Mutations in an antibody Fv designed against a DUF4440 domain-containing protein

The target was a DUF4440 domain-containing protein from Betaproteobacteria.

Target sequence: MKRRAALLNLALLPLAASAQVRLRSQTMTRLVRRFLDLETALIDALRDRDGAAAGRLLSEDFEQRDAAHPGEPIPRAEWLAAALGQWPGETWLEQMAVHDRGDTMLVSFLARPSAGPARFLVDVWVRAGDGWRLQVRYSSP

Starting Fv, numbered sequentially along each chain: VH: EVQLQQPGPVLVKPGPSVKISCKASGFIFTYNSMHWVKQSHGKSLEWIGLVYPRYGLTYYNQQFKGKATLTVDTSSSTAYMDLNSLTSEDSAVYYCTREERGEYGFDVWGTGTTVTVSS VL: QIVLTQSPALMAASPGEKVTITCSVSSSISKYDLHWYQQKSETSPKPWIYGTSKLASGVPVRFSGSGSGTSYSLTISSMEAEDAATYYCQQDYDDPLTFGGGTKLEIK

In silico complex, binder last:
Amino acid sequence: MKRRAALLNLALLPLAASAQVRLRSQTMTRLVRRFLDLETALIDALRDRDGAAAGRLLSEDFEQRDAAHPGEPIPRAEWLAAALGQWPGETWLEQMAVHDRGDTMLVSFLARPSAGPARFLVDVWVRAGDGWRLQVRYSSP
Amino acid sequence: EVQLQQPGPVLVKPGPSVKISCKASGFIFTYNSMHWVKQSHGKSLEWIGLVYPRYGLTYYNQQFKGKATLTVDTSSSTAYMDLNSLTSEDSAVYYCTREERGEYGFDVWGTGTTVTVSS
Amino acid sequence: QIVLTQSPALMAASPGEKVTITCSVSSSISKYDLHWYQQKSETSPKPWIYGTSKLASGVPVRFSGSGSGTSYSLTISSMEAEDAATYYCQQDYDDPLTFGGGTKLEIK
């Protein structure tokens, strides 16, 4: 049994930085791995219907904002209830990038479910002690 | 308990390749990245690279690109490292190790495999 | 690549003595990305201190860690015979992940 992953997402970041500099590709590679871990932990907690694990990854003031209803944020409690009740199964995370703002990390990626359309997400993570909490998710669509 | 089991010592000739296994137990294999580390003769530790089993994603220390190939078999919860074109410089203890998801650092280390490349 | 320089490379301490081991980092890193491992002869490394100051499970409270930026340390408040080992610092702030050269601590 062989497994293949869509490795192009991380490879594109180093290739895009082949001209020197450029956003410190080594640092972004490490940050991408860290936030891939955190985003995947959230997905797995929701798939497992583990509300406590999912909630520990969210800030108290967490909200989601959708492109379809931009003036109607989904607050933390409503978001958790919906996500735990209707999580669509396995989700792949692709083309992740991280913009390092110190105590705030802007994490963008494509979330591809096993069924249904992919979504472009921008997740704002904030440092909480020695860990991170998801504070805001922007979704398109 | 959480364990990473590796084979015992191997003696190999220069030139061919060797494949070292790392059998995981006591945790969900796809929830963690698996790393490989080289320790030459009680010297410092060198990071080789990682595999992320859920995605099949690999990433290598530049110094080990072309030398090591990292793979996984999720059905058996086993990580593998293939070392090619063996020379005496490849003689070392090789560890697989787990990076805890959402934590920093290597929290579980394999039993280690001593590779001796005969001269 | 981030270089970790440990000092001293070798030291000995008598029972009850305070021990300090240092790890100098070639460029500033987050203290949450600096870790320590203990390795005894012919065994695998063991996690010892995470994120500069958080003791791993089972590590005696006589151990502590501190530091920030480019300067980190591991301290044993009162040396015991079982503390004789090699200690390695490690960073996972930037790729490649790197280790210090180790400090071999012996009991007098």
């Amino acid at each position: 049994m062989k497994r293949r992953a869509a490795l192009l997402n991380l490879a594109l970041l180093p290739l895009a930085a082949s001209a020197q500099v450029r956003l410190r590709s080594q640092t972004m590679t490490r940050l991408v791995r860290r936030f891939l871990d955190l985003e995947t932990a959230l997905i797995d907690a929701l798939r497992d219907r583990d509300g406590a694990a999912a909630g520990r990854l969210l800030s108290e003031d967490f909200e989601q904002r959708d492109a379809a209803h931009p003036g109607e944020p989904i607050p933390r409690a409503e978001w958790l209830a919906a996500a735990l009740g209707q999580w669509p199964g396995e989700t792949w995370l692709e083309q992740m990038a991280v913009h390092d703002r110190g105590d705030t990390m802007l994490v963008s990626f494509l979330a591809r479910p096993s069924a249904g359309p992919a979504r472009f997400l921008v997740d704002v993570w904030v440092r909480a002690g020695d860990g991170w909490r998801l504070q805001v998710r922007y979704s398109s669509p | 308990e959480v364990q990473l089991q590796q084979p015992g010592p191997v003696l190999v000739k220069p030139g061919p390749s060797v494949k070292i296994s790392c059998k995981a137990s006591g945790f969900i294999f796809t929830y963690n990245s698996m790393h490989w580390v080289k320790q030459s003769h009680g010297k410092s530790l060198e990071w080789i690279g990682l595999v992320y089993p859920r995605y099949g994603l690999t990433y290598y220390n530049q110094q080990f690109k072309g030398k090591a190939t990292l793979t996984v078999d999720t059905s058996s919860s086993t990580a593998y490292m293939d070392l090619n074109s063996l020379t005496s410089e490849d003689s070392a203890v090789y560890y697989c190790t787990r990076e805890e998801r959402g934590e920093y650092g290597f929290d579980v280390w394999g039993t280690g495999t001593t590779v001796t490349v005969s001269s | 690549q981030i270089v970790l320089t440990q000092s001293p490379a070798l030291m000995a301490a008598s029972p009850g003595e305070k021990v300090t081991i240092t790890c100098s980092v070639s460029s500033s890193i987050s203290k949450y990305d600096l870790h320590w491992y203990q390795q005894k002869s012919e065994t695998s490394p063991k996690p010892w201190i995470y994120g500069t100051s958080k003791l791993a499970s089972g590590v005696p409270v006589r151990f502590s860690g501190s530091g920030s930026g480019t300067s980190y340390s591991l301290t044993i408040s009162s040396m015991e015979a079982e503390d004789a080992a090699t200690y390695y610092c490690q960073q996972d702030y930037d790729d490649p992940l790197t280790f210090g050269g180790g400090t071999k601590l012996e009991i007098k």

All structures and effects described here were predicted, and no binding measurements contributed.

Round 1 examined light-chain p.Tyr93Trp in CDR-L3, and predicted binding was diminished. Tyrosine had only grazed target Arg30, and tryptophan merely added a glancing contact with target Asp100. The pose shifted, bringing new salt bridges to target Arg30 and Arg33 but pulling light-chain Tyr32 off target Arg127, Gly129 and Asp130. The larger ring apparently offered too little to offset that loss.

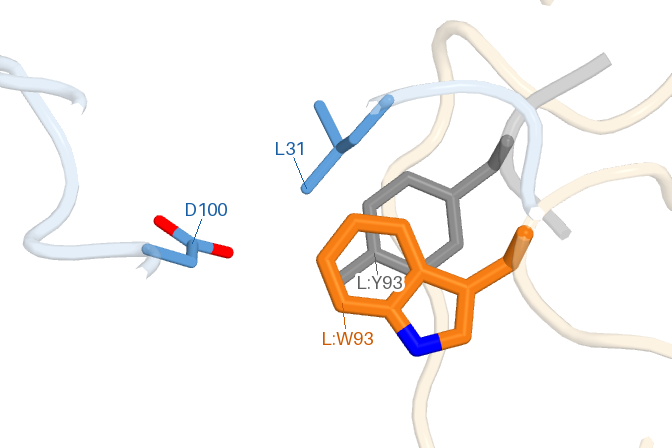
Light-chain p.Tyr93Trp is shown with target Leu31 and Asp100, with the old side chain gray, the new one orange and target residues blue. Dashes in these pictures mark polar contacts in a single prediction; the text counts only contacts that most of the models share.

In round 2, light-chain p.Leu97Val in CDR-L3 was very harmful to predicted binding. Leucine had made only marginal contact with target Arg33, and the valine variant could not be placed reliably on the target. So small a contact did not explain the result, although the shorter side chain may have supported the neighboring loops less well.

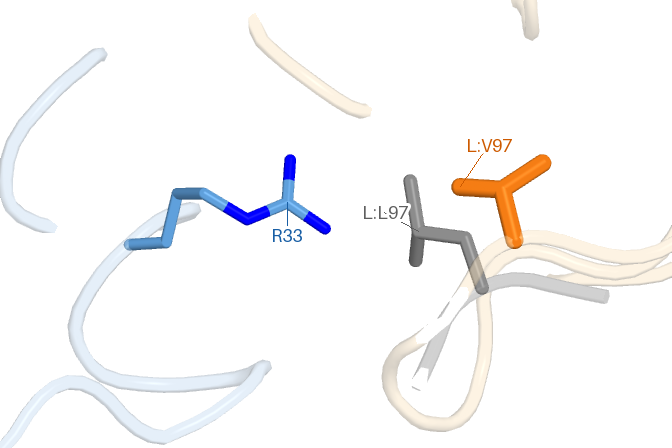
Light-chain p.Leu97Val is shown with target Arg33.

The round 3 variant, heavy-chain p.Gly102Ser in CDR-H3, was expected to bind much more weakly than the incumbent. Glycine had lain just within reach of target Leu38, whereas serine hydrogen-bonded to target Arg34. However, the binder moved, breaking the salt bridges from heavy-chain Glu99 to target Arg30 and from heavy-chain Arg101 to target Asp44. The loop may have needed glycine's small size or backbone freedom to position those charges.

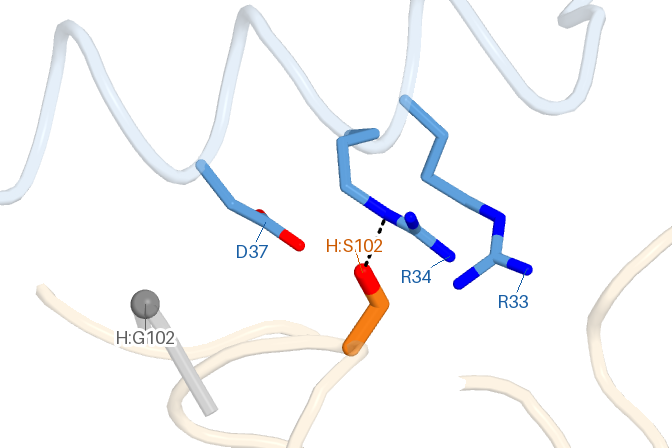
Heavy-chain p.Gly102Ser is shown with target Arg33, Arg34 and Asp37, the old binder being laid onto the new pose.

With heavy-chain p.Tyr55Met in CDR-H2, tested in round 4, predicted affinity fell sharply. Tyrosine had rested against target Leu36 and Trp92 and hydrogen-bonded to target Thr40. Methionine gave no dependable model of the complex. It is hydrophobic but flexible, and probably could not substitute for a broad, rigid ring on this patch.

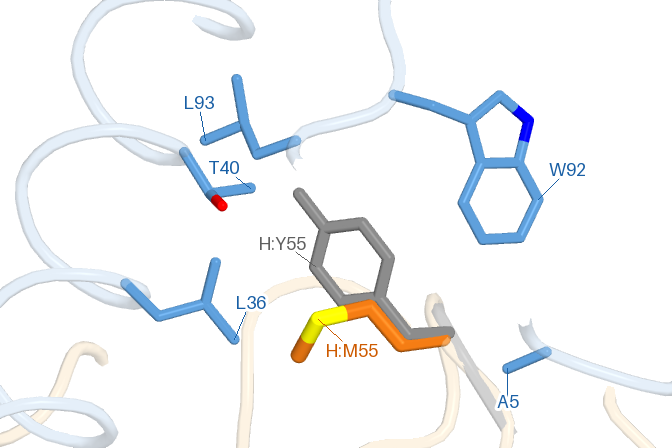
Heavy-chain p.Tyr55Met is shown with target Leu36, Thr40 and Trp92, the variant being laid onto the earlier design's pose.

Round 5 flagged light-chain p.Tyr32Asp in CDR-L1 as a possible large loss of affinity. The ring had covered target Arg127 and the adjoining loop residues Gly129 and Asp130, and with aspartate the binding geometry was uncertain. Although aspartate could in principle pair with the arginine, it offered little packing surface and may have been repelled by target Asp130.

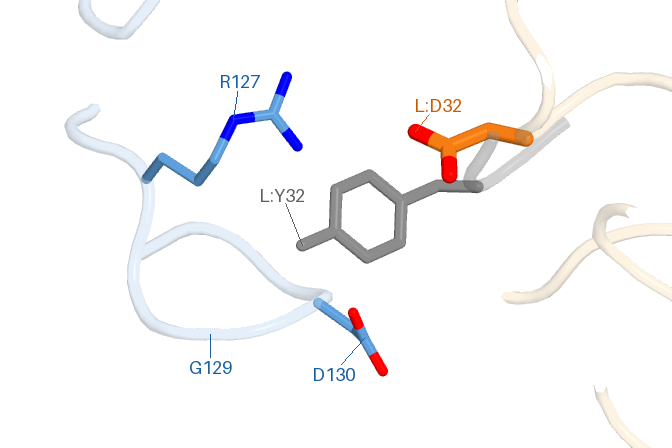
Light-chain p.Tyr32Asp is shown with target Arg127, Gly129 and Asp130.

In round 6, light-chain p.Leu97Phe made the binder far inferior to the incumbent in predicted binding. Phenylalanine packed against target Arg33, which leucine had scarcely reached, but the pose changed. Heavy-chain Tyr52, heavy-chain Tyr104 and light-chain Tyr32 lost their packing on target Asp37, Arg34 and Arg127, respectively. With both a smaller and a larger replacement faring badly, this position appeared to need leucine's particular shape.

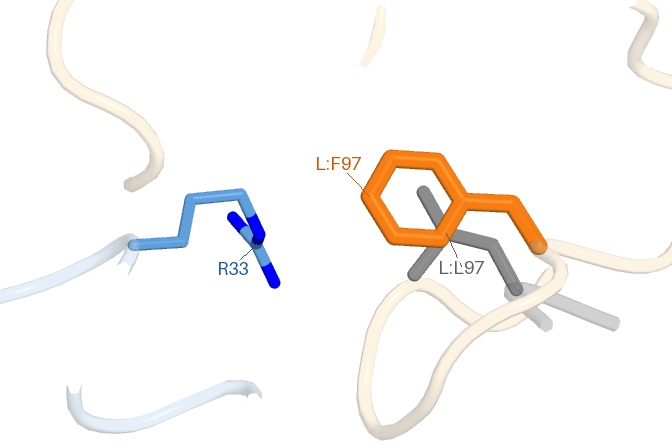
Light-chain p.Leu97Phe is shown with target Arg33.

Round 7 examined heavy-chain p.Leu57Ile in CDR-H2, which reduced predicted binding. Neither isomer touched the target consistently, yet the pose shifted. Heavy-chain Tyr31 traded its contacts with target Asp44 and Arg47 for a hydrogen bond to target Asp50, while heavy-chain Arg54 left target Thr40 and gained a salt bridge to target Asp48. Branching closer to the backbone may have altered the loop.

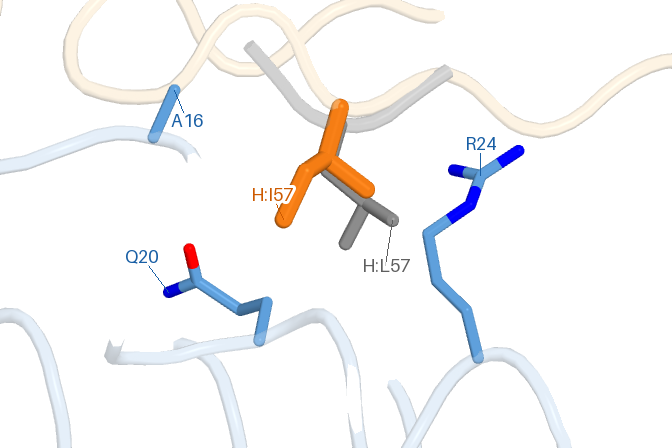
Heavy-chain p.Leu57Ile is shown with target Ala16, Gln20 and Arg24, the old binder being laid onto the new pose.

In round 8, heavy-chain p.Tyr31Arg in CDR-H1 was beneficial to predicted binding and was carried forward. Tyrosine had packed on target Asp44 and hydrogen-bonded to target Arg47 and Asp48. Arginine kept the packing and formed salt bridges with both aspartates, which lie a helical turn apart. In this background, that pairing seemingly outweighed the nearby positive charge of target Arg47 and a shift that separated heavy-chain Arg54 and Tyr55 from target Thr40.

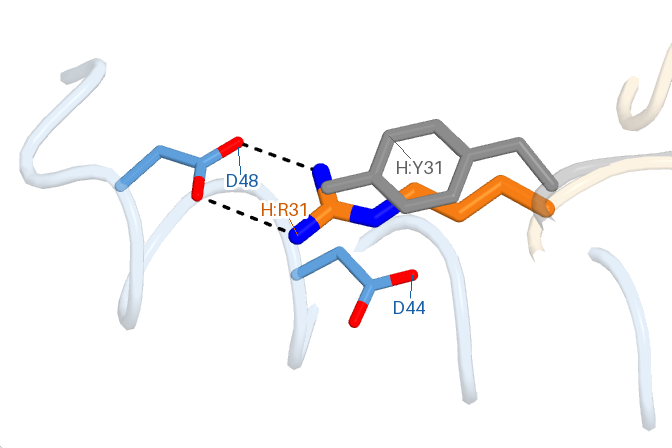
Heavy-chain p.Tyr31Arg is shown with target Asp44 and Asp48, the old binder being laid onto the new pose.

The round 9 variant, heavy-chain p.Ser33Asn in CDR-H1, was expected to bind more weakly than the incumbent. Serine had made no stable target contact, while asparagine hydrogen-bonded to target Asp37. The pose shifted and further contacts appeared, so the contacts did not account for the decline. Burying a larger polar group may have cost more than its bond returned.

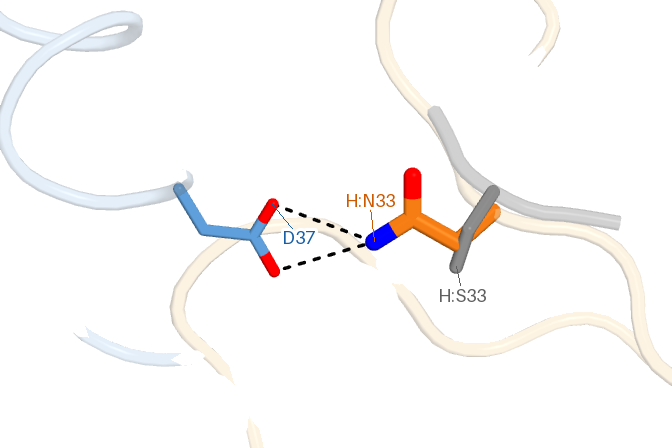
Heavy-chain p.Ser33Asn is shown with target Asp37.

With heavy-chain p.Tyr55Phe in round 10, predicted affinity rose, and the variant became the incumbent. By then tyrosine packed only on target Leu36, having lost its hydrogen bond to target Thr40. Phenylalanine retained that packing and extended it to target Val21, Arg22 and Leu23 on a strand. Taken with the methionine result, this suggested that the largely nonpolar patch favored an aromatic ring and did not need the hydroxyl.

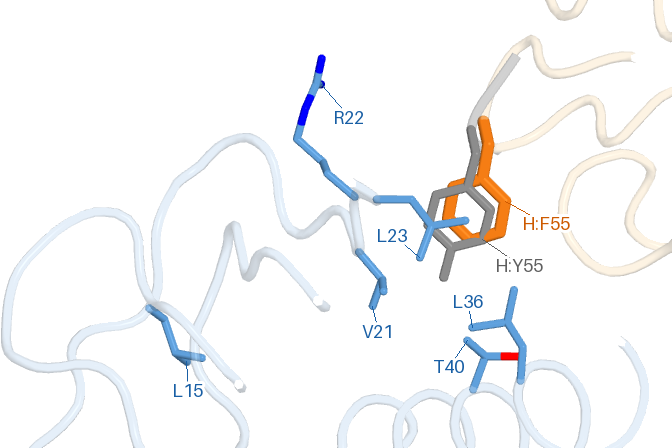
Heavy-chain p.Tyr55Phe is shown with target Val21, Arg22, Leu23 and Leu36.

Round 11 pointed to a large predicted loss of affinity for heavy-chain p.Arg54Tyr in CDR-H2. Arginine had formed a salt bridge with target Asp44. Tyrosine packed on and hydrogen-bonded to both that aspartate and target Val21, the latter through its backbone. In CDR-H3, heavy-chain Tyr104 gained contacts while Glu103 lost some. The neutral ring probably could not replace a positive charge beside the acidic helix surface.

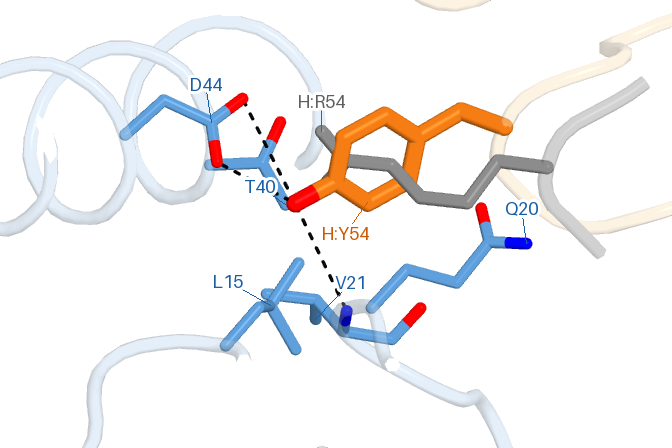
Heavy-chain p.Arg54Tyr is shown with target Val21, Thr40 and Asp44.

In round 12, heavy-chain p.Phe106Met in CDR-H3 left the binder inferior to the incumbent in modelled binding. Neither residue engaged the target steadily. Heavy-chain Gly102 gained a backbone hydrogen bond to target Asp37, but heavy-chain Arg101 lost its bond to target Thr40, and heavy-chain Glu103 released target Arg127 and Trp132. The phenylalanine may have braced the loop from its base.

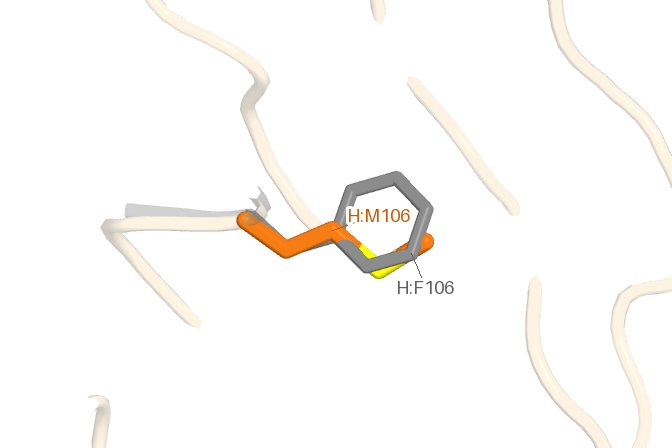
Heavy-chain p.Phe106Met is shown, with no target residue close enough to be drawn.

Round 13 examined heavy-chain p.Tyr52Arg in CDR-H2, and predicted binding was greatly diminished. Tyrosine had packed on target Arg33. Arginine formed a salt bridge with target Asp37 but brought its charge close to that same Arg33. Heavy-chain Arg101 also lost its bonds to target Thr40 and Asp44, and heavy-chain Phe55 left target Val21. A neutral ring seemed better suited to this mixture of charges.

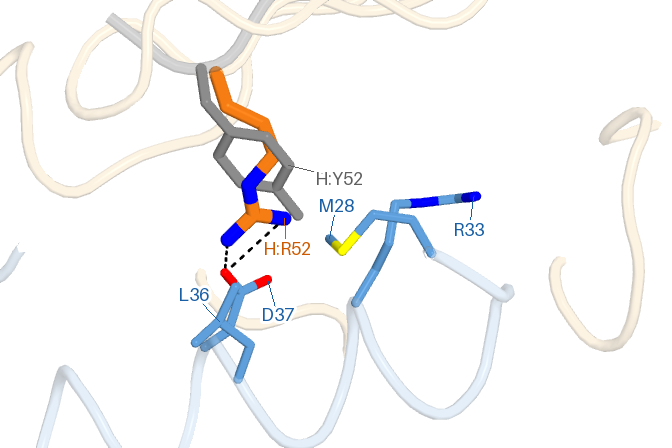
Heavy-chain p.Tyr52Arg is shown with target Arg33, Leu36 and Asp37.

In round 14, heavy-chain p.Tyr59Gln in CDR-H2 benefited predicted binding and was retained. Both residues packed on target Met28, but glutamine also hydrogen-bonded to the backbone of that loop residue, and heavy-chain Tyr52 gained packing on target Asp37. The slender, flexible amide probably reached a backbone partner that the rigid ring could not.

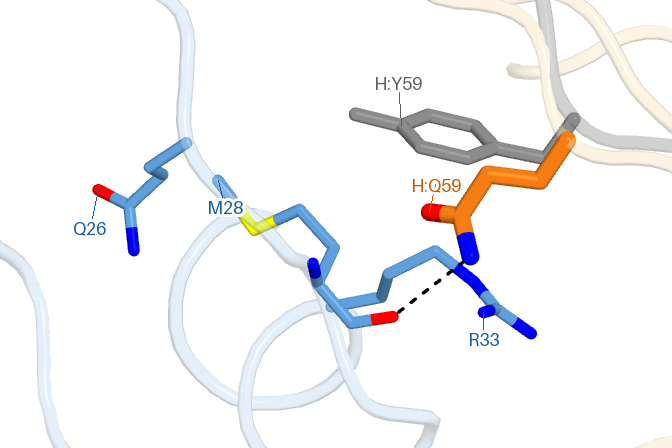
Heavy-chain p.Tyr59Gln is shown with target Gln26, Met28 and Arg33.

The round 15 variant, the heavy-chain reversion p.Arg31Tyr, was expected to bind about as tightly as the incumbent, which was kept. The salt bridges to target Asp44 and Asp48 gave way to hydrogen bonds with target Arg47 and Asp48, while packing on Asp44 persisted. Heavy-chain Arg101 lost its bond to target Thr40. The earlier advantage of arginine therefore seemed to depend on context, perhaps fading once CDR-H2 had changed.

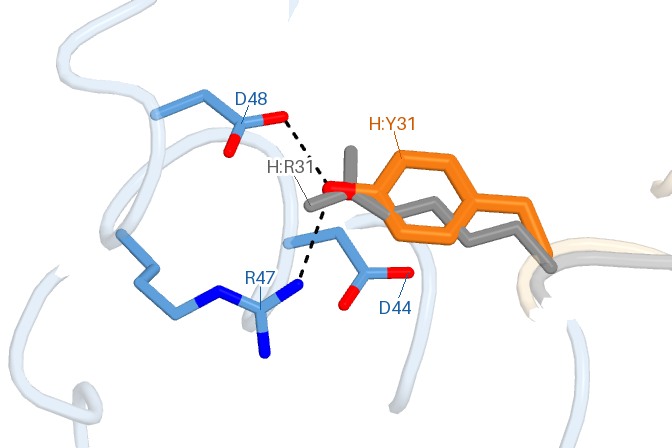
Heavy-chain p.Arg31Tyr is shown with target Asp44, Arg47 and Asp48.

With heavy-chain p.Glu103Lys in CDR-H3, tested in round 16, predicted affinity stayed roughly level, and the mutation was not adopted. Glutamate had packed on target Arg34, formed a salt bridge with target Arg127 and hydrogen-bonded to target Trp132. Lysine only brushed Arg34. Among other rearrangements, heavy-chain Tyr104 gained contacts with target Arg34 and Asp130, which may have compensated. This tolerance also suggested that losing the glutamate's bonds did not alone explain rounds 11 and 12.

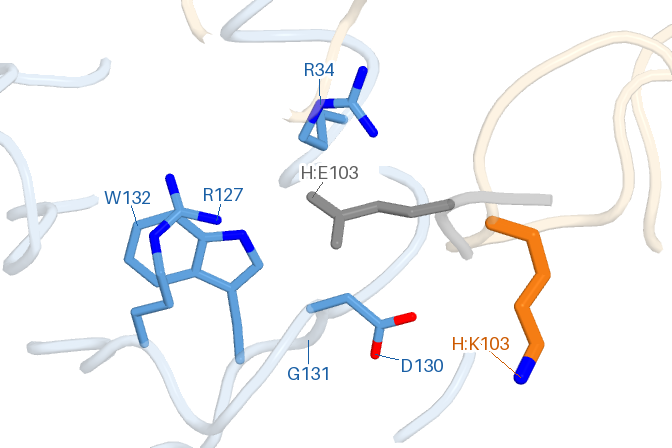
Heavy-chain p.Glu103Lys is shown with target Arg34, Arg127, Asp130 and Trp132.

Round 17 indicated little change in predicted affinity for light-chain p.Asp33Glu in CDR-L1, and the incumbent stood. Both acids formed a salt bridge with target Arg34. Glutamate added packing on that arginine, and light-chain Asp92 gained a backbone hydrogen bond to it. The shared charge pairing presumably mattered more than side-chain length.

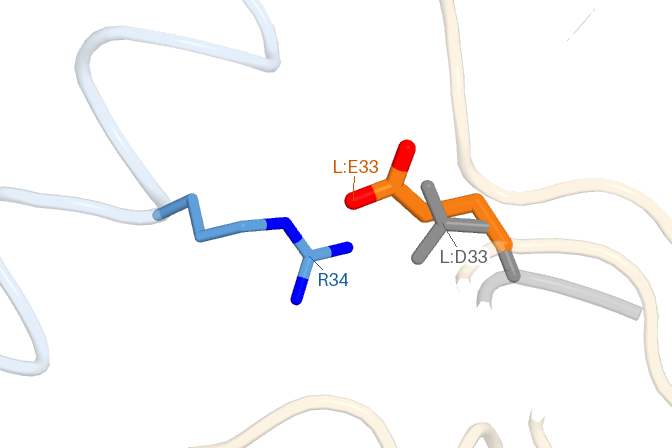
Light-chain p.Asp33Glu is shown with target Arg34.

The best design overall carried heavy-chain p.Tyr31Arg, p.Tyr55Phe and p.Tyr59Gln with an unchanged light chain. Its interface was modelled with confidence, and its predicted binding was far better than that of the starting Fv.

Final Fv: VH: EVQLQQPGPVLVKPGPSVKISCKASGFIFTRNSMHWVKQSHGKSLEWIGLVYPRFGLTQYNQQFKGKATLTVDTSSSTAYMDLNSLTSEDSAVYYCTREERGEYGFDVWGTGTTVTVSS VL: QIVLTQSPALMAASPGEKVTITCSVSSSISKYDLHWYQQKSETSPKPWIYGTSKLASGVPVRFSGSGSGTSYSLTISSMEAEDAATYYCQQDYDDPLTFGGGTKLEIK

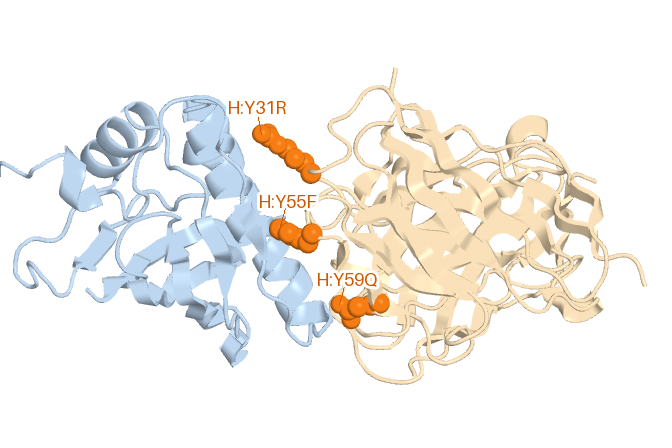
The final complex is shown with the target pale blue, the binder pale orange and the side chains that differ from the start as orange spheres.

The predictions favored a binder that matched the changing charge along one target helix. Target Arg30, Arg33 and Arg34 were met by acids at heavy-chain 99 and light-chain 33, 92 and 95, with either acid serving at light-chain 33. Target Asp44 was met by heavy-chain Arg54 and Arg101, and by position 31, where arginine or tyrosine also reached target Asp48. Around these charges, the models favored tyrosine at heavy-chain 52 over target Arg33 and Asp37, phenylalanine at heavy-chain 55 against target Leu23 and Leu36, glutamine at heavy-chain 59 for the target Met28 backbone, and tyrosine at light-chain 32 beside target Arg127.

The predictions disfavored removing the rings at heavy-chain 52 and 55 or light-chain 32, neutralizing heavy-chain 54, and enlarging heavy-chain Ser33, heavy-chain Gly102 or light-chain Tyr93. They also favored preserving heavy-chain Leu57, heavy-chain Phe106 and light-chain Leu97, which had little or no target contact but may have held the binding loops in shape.